# Side-chain swaps in a minibinder against a D-alanyl carrier protein

Target, the D-alanyl carrier protein from Arachnia: MKAKVSSLLVGVCGTEEILAEPDLDLFEAGLMDSMGFVELLYGLETELDVVISPTEVDRDDVSTLNKIVALVSERS

Starting minibinder, 74 residues: SRPRARIYARPPPAVVRALSRWLTIQLRREVRALRAAGRPEEAERVLRRQLDFKREELGLSPEELRRVEREALA

The predicted pose of the binder on its target:
Amino acid sequence: MKAKVSSLLVGVCGTEEILAEPDLDLFEAGLMDSMGFVELLYGLETELDVVISPTEVDRDDVSTLNKIVALVSERS
Amino acid sequence: SRPRARIYARPPPAVVRALSRWLTIQLRREVRALRAAGRPEEAERVLRRQLDFKREELGLSPEELRRVEREALA
Repeated sequence: MKAKVSSLLVGVCGTEEILAEPDLDLFEAGLMDSMGFVELLYGLETELDVVISPTEVDRDDVSTLNKIVALVSERS
Repeated sequence: SRPRARIYARPPPAVVRALSRWLTIQLRREVRALRAAGRPEEAERVLRRQLDFKREELGLSPEELRRVEREALA
């Protein structure tokens, strides 16, 4: 699960640097924006079969690798 | 240092279309639920927000946006 989430997020952010910084705020760092947010949620369904609606979570819920992993674990 | 832009992960047009379709499905579900719950103003805000996103971020034309709106309200 964590490995798949990490791989998806690398694709969304376009960099492996996020793997070394699991608490980096991806929006503040400019590595994720509104489009990246949608790509993440879409990938969670298509790659991991985890359905999270865009209106169900806000940016703060998915702002770091660690938060995303925790969210996916909670919903799976 | 300045964070890298999304230039390395920019989706191709077919992926943009799939994202847009997926978003419309989510939108319709939420609009229907809010209207059924007697919250049409909240449904309108959710609809308007997604139409703005599709216009500004996905580049949908006015005709495409009208189609999304019709589908979401159907």

The site combined hydrophobic target side chains (Met35, Val38, Leu41, Tyr42, Pro54) with acidic Glu39 and Glu45 and polar Ser34 and Thr55. The binder met it with Leu19, Trp22, Leu23, Gln26 and Glu30 on helix 1, Phe53 and Leu58 on helix 2, and loop residues Arg6 and Pro11.

All structures and binding outcomes were computed predictions, not measurements. A script chose each round's swaps and applied them to the template, the best design so far. Residues below are the binder's unless assigned to the target.

## Round 1

Arg6Ala removed a loop arginine that paired with target Glu39, lay against target Met35 and hydrogen-bonded to target Val12's backbone. Val15Arg replaced a helix 1 valine without lasting contacts. The predicted verdict was a gain, and the variant became the template.

The binder shifted, Ala6 made no steady contact, and Arg15 grazed target Glu39 and Tyr42. These sparse contacts did not explain the gain.

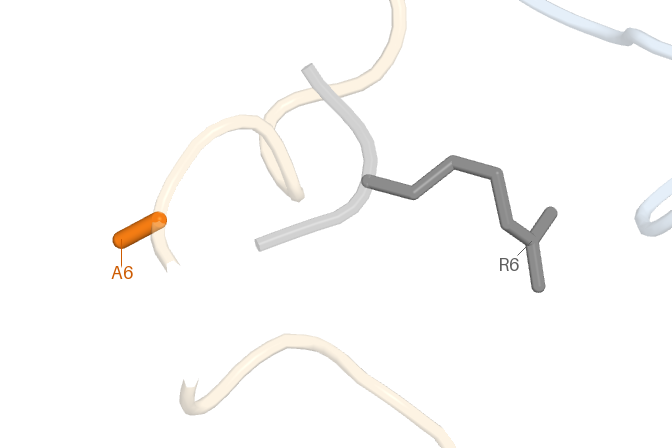
Arg6Ala, with the old binder overlaid on the new pose and no target residue close enough to draw; close-ups show old side chains gray, new ones orange and target residues blue. These views use one predicted model apiece and draw its polar contacts as dashes; some don't hold up in repeat predictions, and the text doesn't count them.

## Round 2

Trp22Phe replaced a ring that rested on target Leu41, Tyr42 and Pro54 and hydrogen-bonded to target Glu45; Leu60Val changed a noncontacting loop residue. The template was predicted to remain the better binder.

In a shifted pose, Phe22 touched target Leu41, Tyr42 and Glu45 but missed Pro54. That shorter reach, the lost indole hydrogen bond or the loop change could have been responsible.

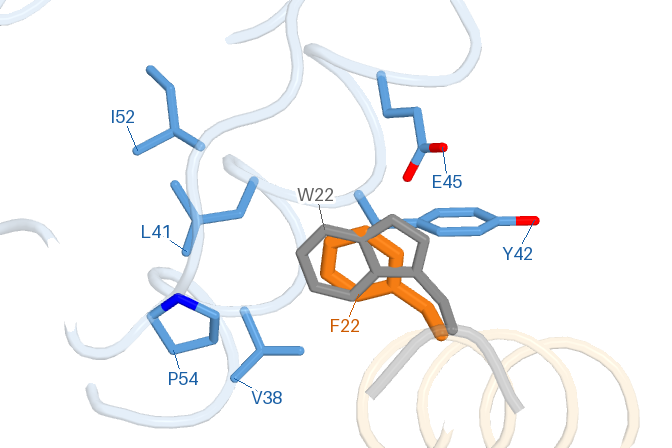
Trp22Phe beside target Leu41, Tyr42, Glu45 and Pro54.

## Round 3

Leu23Met and Phe53Leu changed two residues seated on target Val38, with Phe53 also covering target Ser34 and Met35. Applied to the template, they strongly disfavored predicted binding.

No reliable pose emerged. Reshaping both helices' hydrophobic faces may have spoiled their fit, though neither swap was isolated.

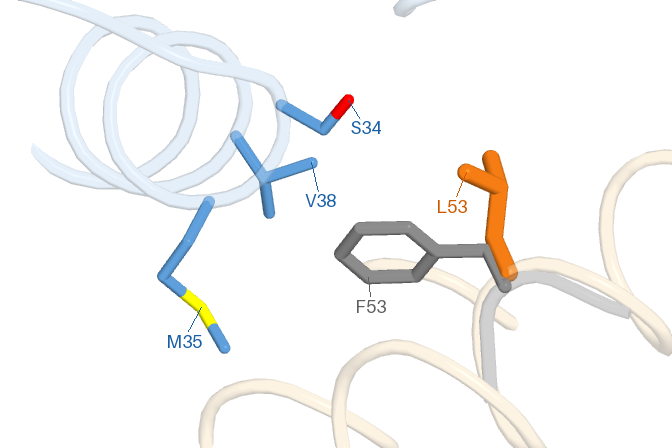
Phe53Leu overlaid on the earlier pose, with target Ser34, Met35 and Val38.

## Round 4

Arg15Ile removed light contact with target Glu39 and Tyr42, while Val46Glu replaced a helix 2 valine resting on target Thr55. The expected effect on affinity was severely detrimental.

The binder could not be placed with confidence. Both swaps made its charge less positive, plausibly a handicap against this acidic target.

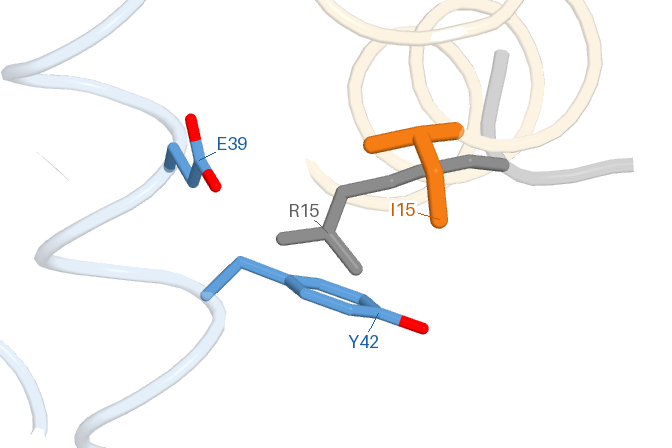
Arg15Ile beside target Glu39 and Tyr42.

## Round 5

Ala18Phe enlarged a helix 1 residue that grazed target Tyr42, and Phe53Asn removed the ring covering target Ser34, Met35 and Val38. The computed verdict was a large loss.

The pose was uncertain. A small polar amide probably covered that largely hydrophobic patch poorly, although Phe18's bulk could also have interfered.

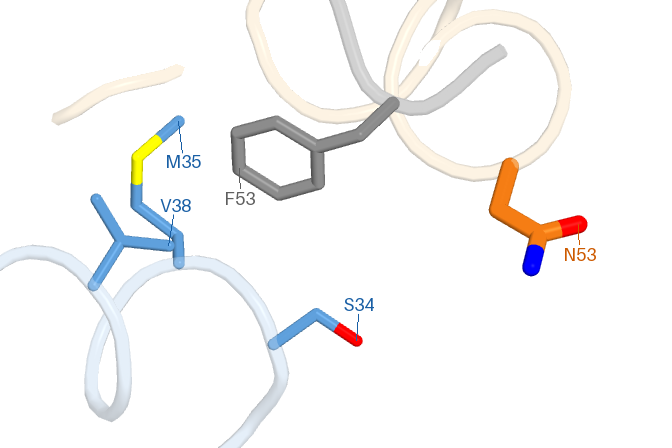
Phe53Asn overlaid on the earlier pose, with target Ser34, Met35 and Val38.

## Round 6

Val46Glu alone replaced the valine against target Thr55. The template was predicted to stay by far the better binder.

Again no dependable pose formed, so this swap sufficed for a loss like round 4's. In this template, it may have forced a charge into a sheltered contact.

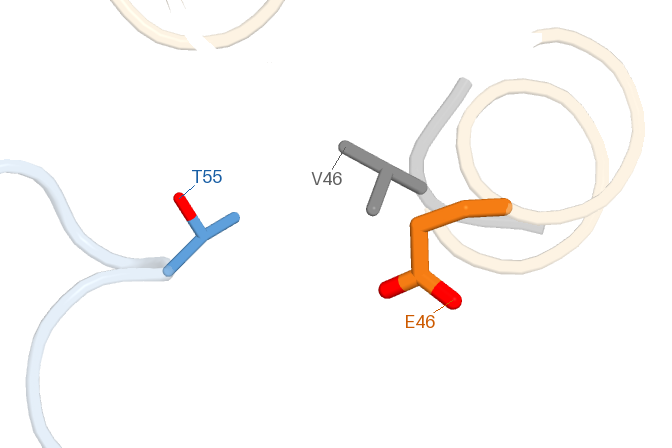
Val46Glu overlaid on the earlier pose, with target Thr55.

## Round 7

Ala18Arg replaced the alanine grazing target Tyr42, while Trp22Phe again removed the indole contacting target Leu41, Tyr42, Glu45 and Pro54. Together they favored modelled binding and were carried forward.

The binder shifted. Phe22 lay against target Val38, Leu41, Tyr42 and Glu45, and Leu19 traded target Tyr42 for Met35, Val38 and Glu39. Arg18 had no steady partner. Since Trp22Phe had also featured in a loss, its value probably depended on context, perhaps including the added positive charge.

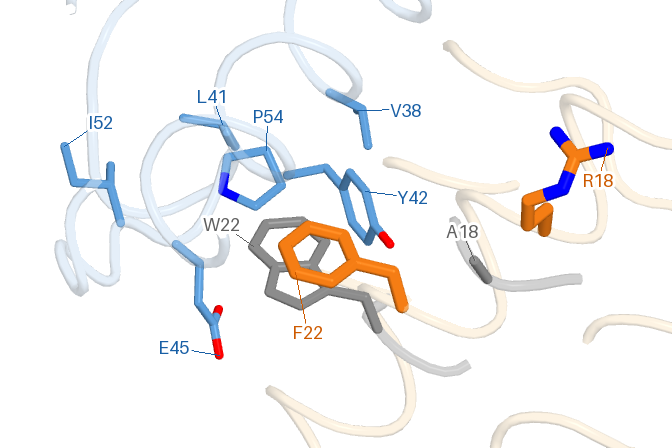
Trp22Phe and Ala18Arg, with target Val38, Leu41, Tyr42 and Glu45.

## Round 8

Arg15Lys changed an arginine now touching target Met35 and salt-bridged to target Glu39. Gln26Met replaced an amide that touched target Val51 and hydrogen-bonded to the target's Glu45 and Ile52 backbone. The predicted effect on affinity was strongly detrimental.

Lys15 kept the bridge, but Met26 settled on target Ser53 and Pro54, and Arg29 lost its bridge to target Glu45. Methionine could not donate glutamine's hydrogen bonds, which may have let helix 1 slip.

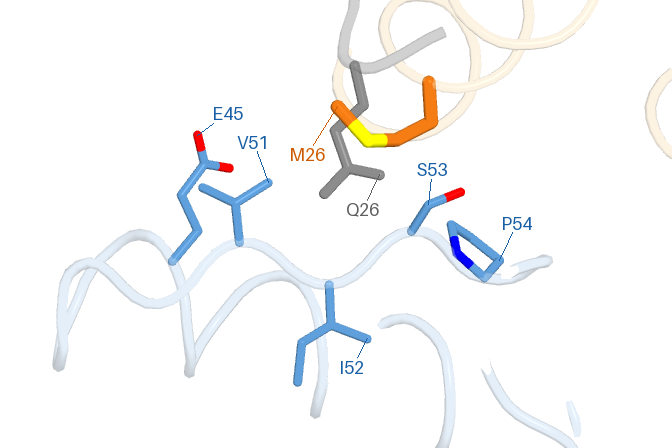
Gln26Met among target Glu45, Val51, Ile52, Ser53 and Pro54.

## Round 9

Arg15Tyr removed the arginine on target Met35 and Glu39; Gln50Leu changed a helix 2 residue skimming target Thr55. The modelled verdict was a loss.

The binder adopted a different pose, with Tyr15 on target Val38 and Tyr42 and Leu50 unengaged. Losing the salt bridge may have permitted the rearrangement.

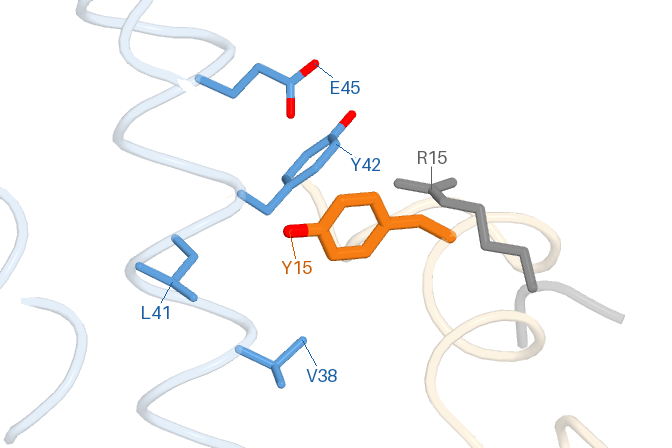
Arg15Tyr near target Val38 and Tyr42, with the old binder overlaid on the new pose.

## Round 10

Arg15Ile removed the same salt bridge, and Phe22Leu replaced the ring against target Val38, Leu41, Tyr42 and Glu45. The template was expected to bind far better than this variant.

No trustworthy placement resulted. Giving up a charge pair and a broad aromatic surface together probably left helix 1 poorly anchored.

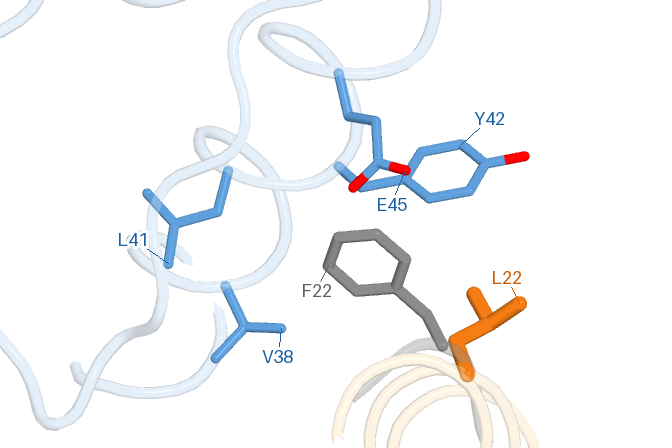
Phe22Leu overlaid on the earlier pose, with target Val38, Leu41, Tyr42 and Glu45.

## Round 11

Arg15Tyr again replaced the partner of target Glu39, while Leu19Phe enlarged a residue on target Met35, Val38 and Glu39. Applied to the template, the pair disfavored predicted binding.

In a different pose, Tyr15 met target Val38 and Tyr42, and Phe19 reached target Pro54. Both Tyr15 variants had relocated, suggesting that tyrosine encouraged another arrangement.

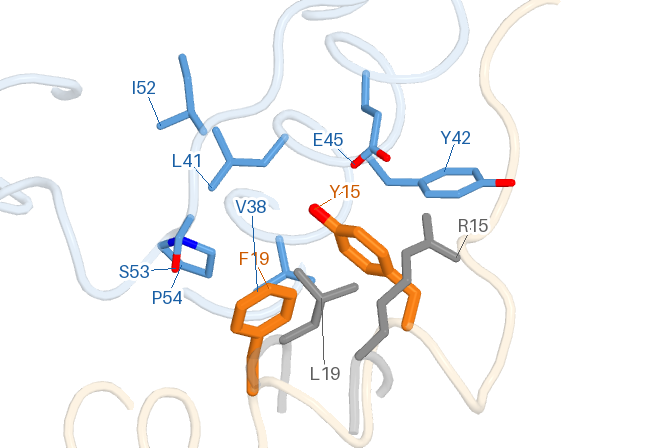
Arg15Tyr and Leu19Phe near target Val38, Tyr42 and Pro54, with the old binder overlaid on the new pose.

## Round 12

Pro12Asn altered a loop residue without steady contacts, and Val16Phe enlarged a helix 1 residue on target Met35. The expected effect on affinity was beneficial, and both entered the template.

Phe16 stayed on target Met35, while Asn12 remained free. Leu19 regained target Tyr42, Glu57 paired with target Arg59, and Leu58 reached target Ser34. Aromatic rings suit methionine's polarizable sulfur, a plausible contribution alongside any loop effect.

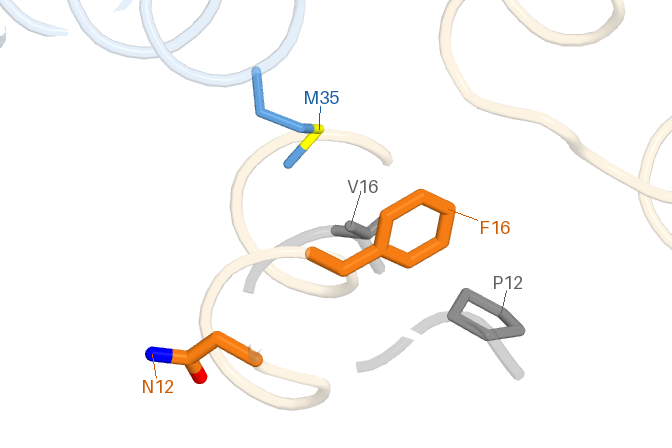
Val16Phe and Pro12Asn, with target Met35.

## Round 13

Val46Glu replaced a valine that by now had no steady target contact, and Gln50Met replaced the glutamine skimming target Thr55. The predicted verdict was a gain, and both were kept.

Met50 lay across target Pro54 and Thr55, plausibly adding hydrophobic cover, while Phe53 left that threonine. Glu46 only brushed it. Unlike in round 6, position 46 was peripheral, which may have made its charge tolerable.

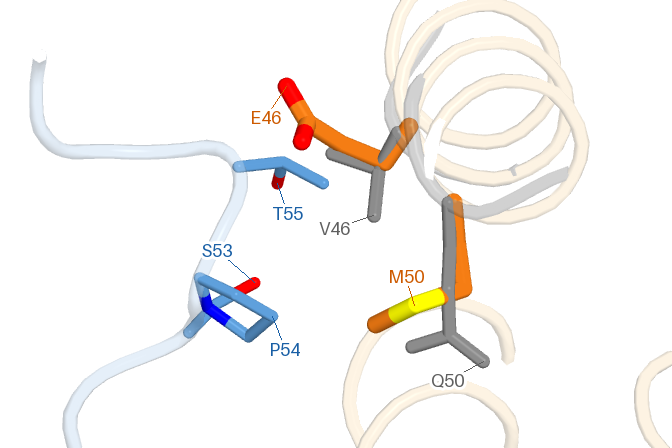
Gln50Met and Val46Glu, with target Ser53, Pro54 and Thr55.

## Round 14

Arg15Val removed the bridge to target Glu39, and Phe53Tyr added a hydroxyl to the ring now on target Val38 and Pro54. The template remained the better predicted binder.

Val15 made no lasting contact, whereas Tyr53 kept both partners and added target Thr55. The missing bridge seemed the likelier cause, though the hydroxyl could have carried a cost.

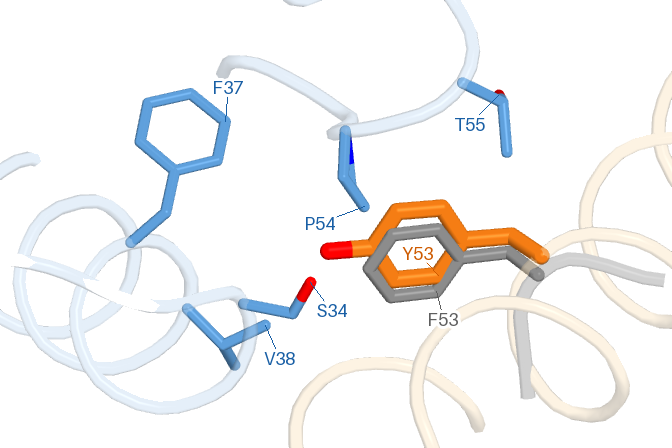
Phe53Tyr near target Val38, Pro54 and Thr55.

## Round 15

Arg49His shortened a helix 2 residue lying on target Thr55, and Phe53Leu removed the ring on target Val38 and Pro54. The pair strongly disfavored computed binding.

The pose was unresolved, as with every variant lacking an aromatic residue at 53. That suggested a need for the ring, although each carried a second swap.

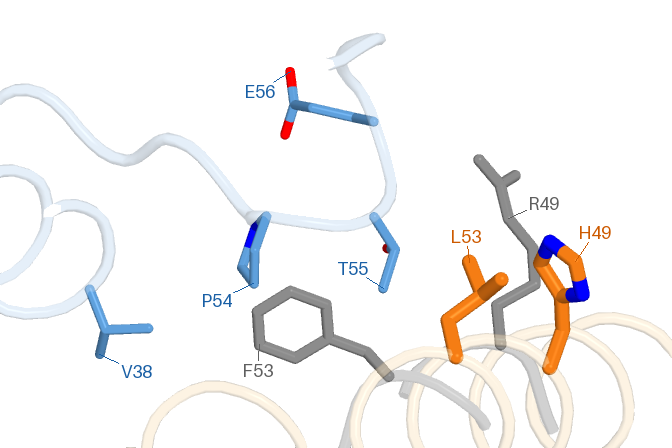
Phe53Leu and Arg49His overlaid on the earlier pose, with target Val38, Pro54, Thr55 and Glu56.

## Round 16

Phe16Val removed the ring on target Met35, and Phe22Leu the one on target Val38, Leu41, Tyr42 and Glu45. The modelled effect on affinity was severely detrimental.

No convincing pose emerged. The smaller side chains probably left the target's hydrophobic surface poorly covered, echoing round 10.

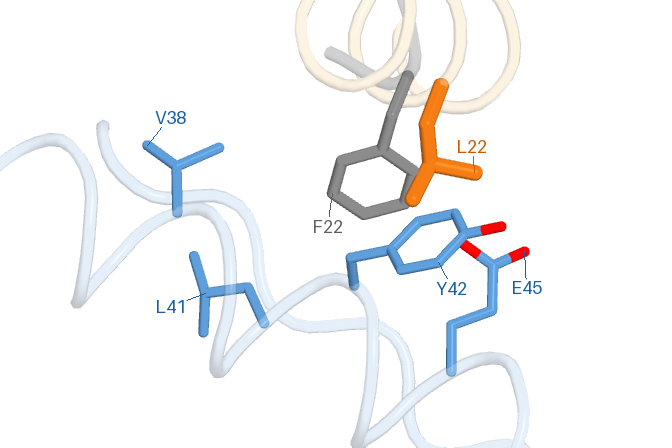
Phe22Leu beside target Val38, Leu41, Tyr42 and Glu45.

## Round 17

Lys54Met changed a helix 2 lysine with no steady target partner. The computed verdict was a gain, and the swap was kept.

Met54 also stayed off the target, but Arg15 regained target Met35, and Arg18 bridged to target Glu39 and leaned on target Tyr42. The benefit was presumably indirect, perhaps through altered packing between the binder's helices.

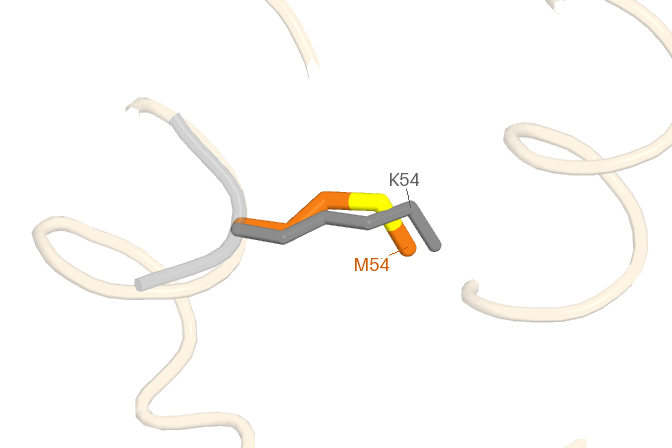
Lys54Met, with no target residue close enough to draw.

## The resulting design

Round 17 gave the best design, predicted to bind far better than the start: SRPRAAIYARPNPARFRRLSRFLTIQLRREVRALRAAGRPEEAERELRRMLDFMREELGLSPEELRRVEREALA

It carried Arg6Ala, Pro12Asn, Val15Arg, Val16Phe, Ala18Arg, Trp22Phe, Val46Glu, Gln50Met and Lys54Met.

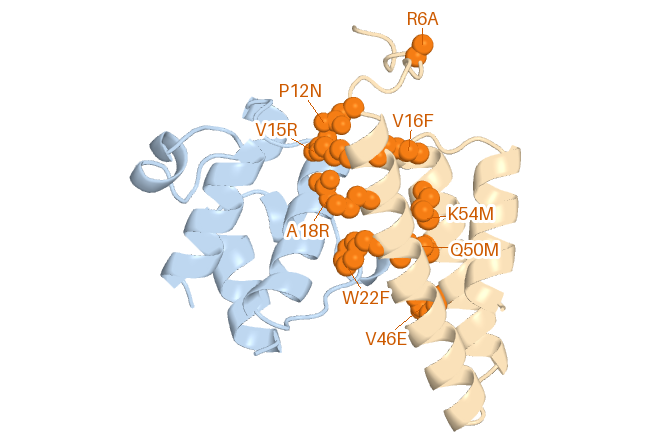
The final complex, with the target pale blue, the binder pale orange and changed side chains as orange spheres.

The predictions favored a hydrophobic center: Phe16 on target Met35, Phe22 on target Val38, Leu41 and Tyr42, and Phe53 on target Val38 and Pro54. Leu19, Leu23 and Leu58 surrounded target Val38, and Met50 covered target Pro54 and Thr55.

Around it, they favored arginines at 15 and 18 for target Glu39, at 29 for target Glu45 and at 49 for target Thr55. Gln26 hydrogen-bonded to target Ile52's backbone, and Glu57 to target Ser34.

Mostly through paired swaps, they argued against replacing Arg15 or Gln26, removing the rings at 22 or 53, or placing an acid at 46 while that position pressed against target Thr55.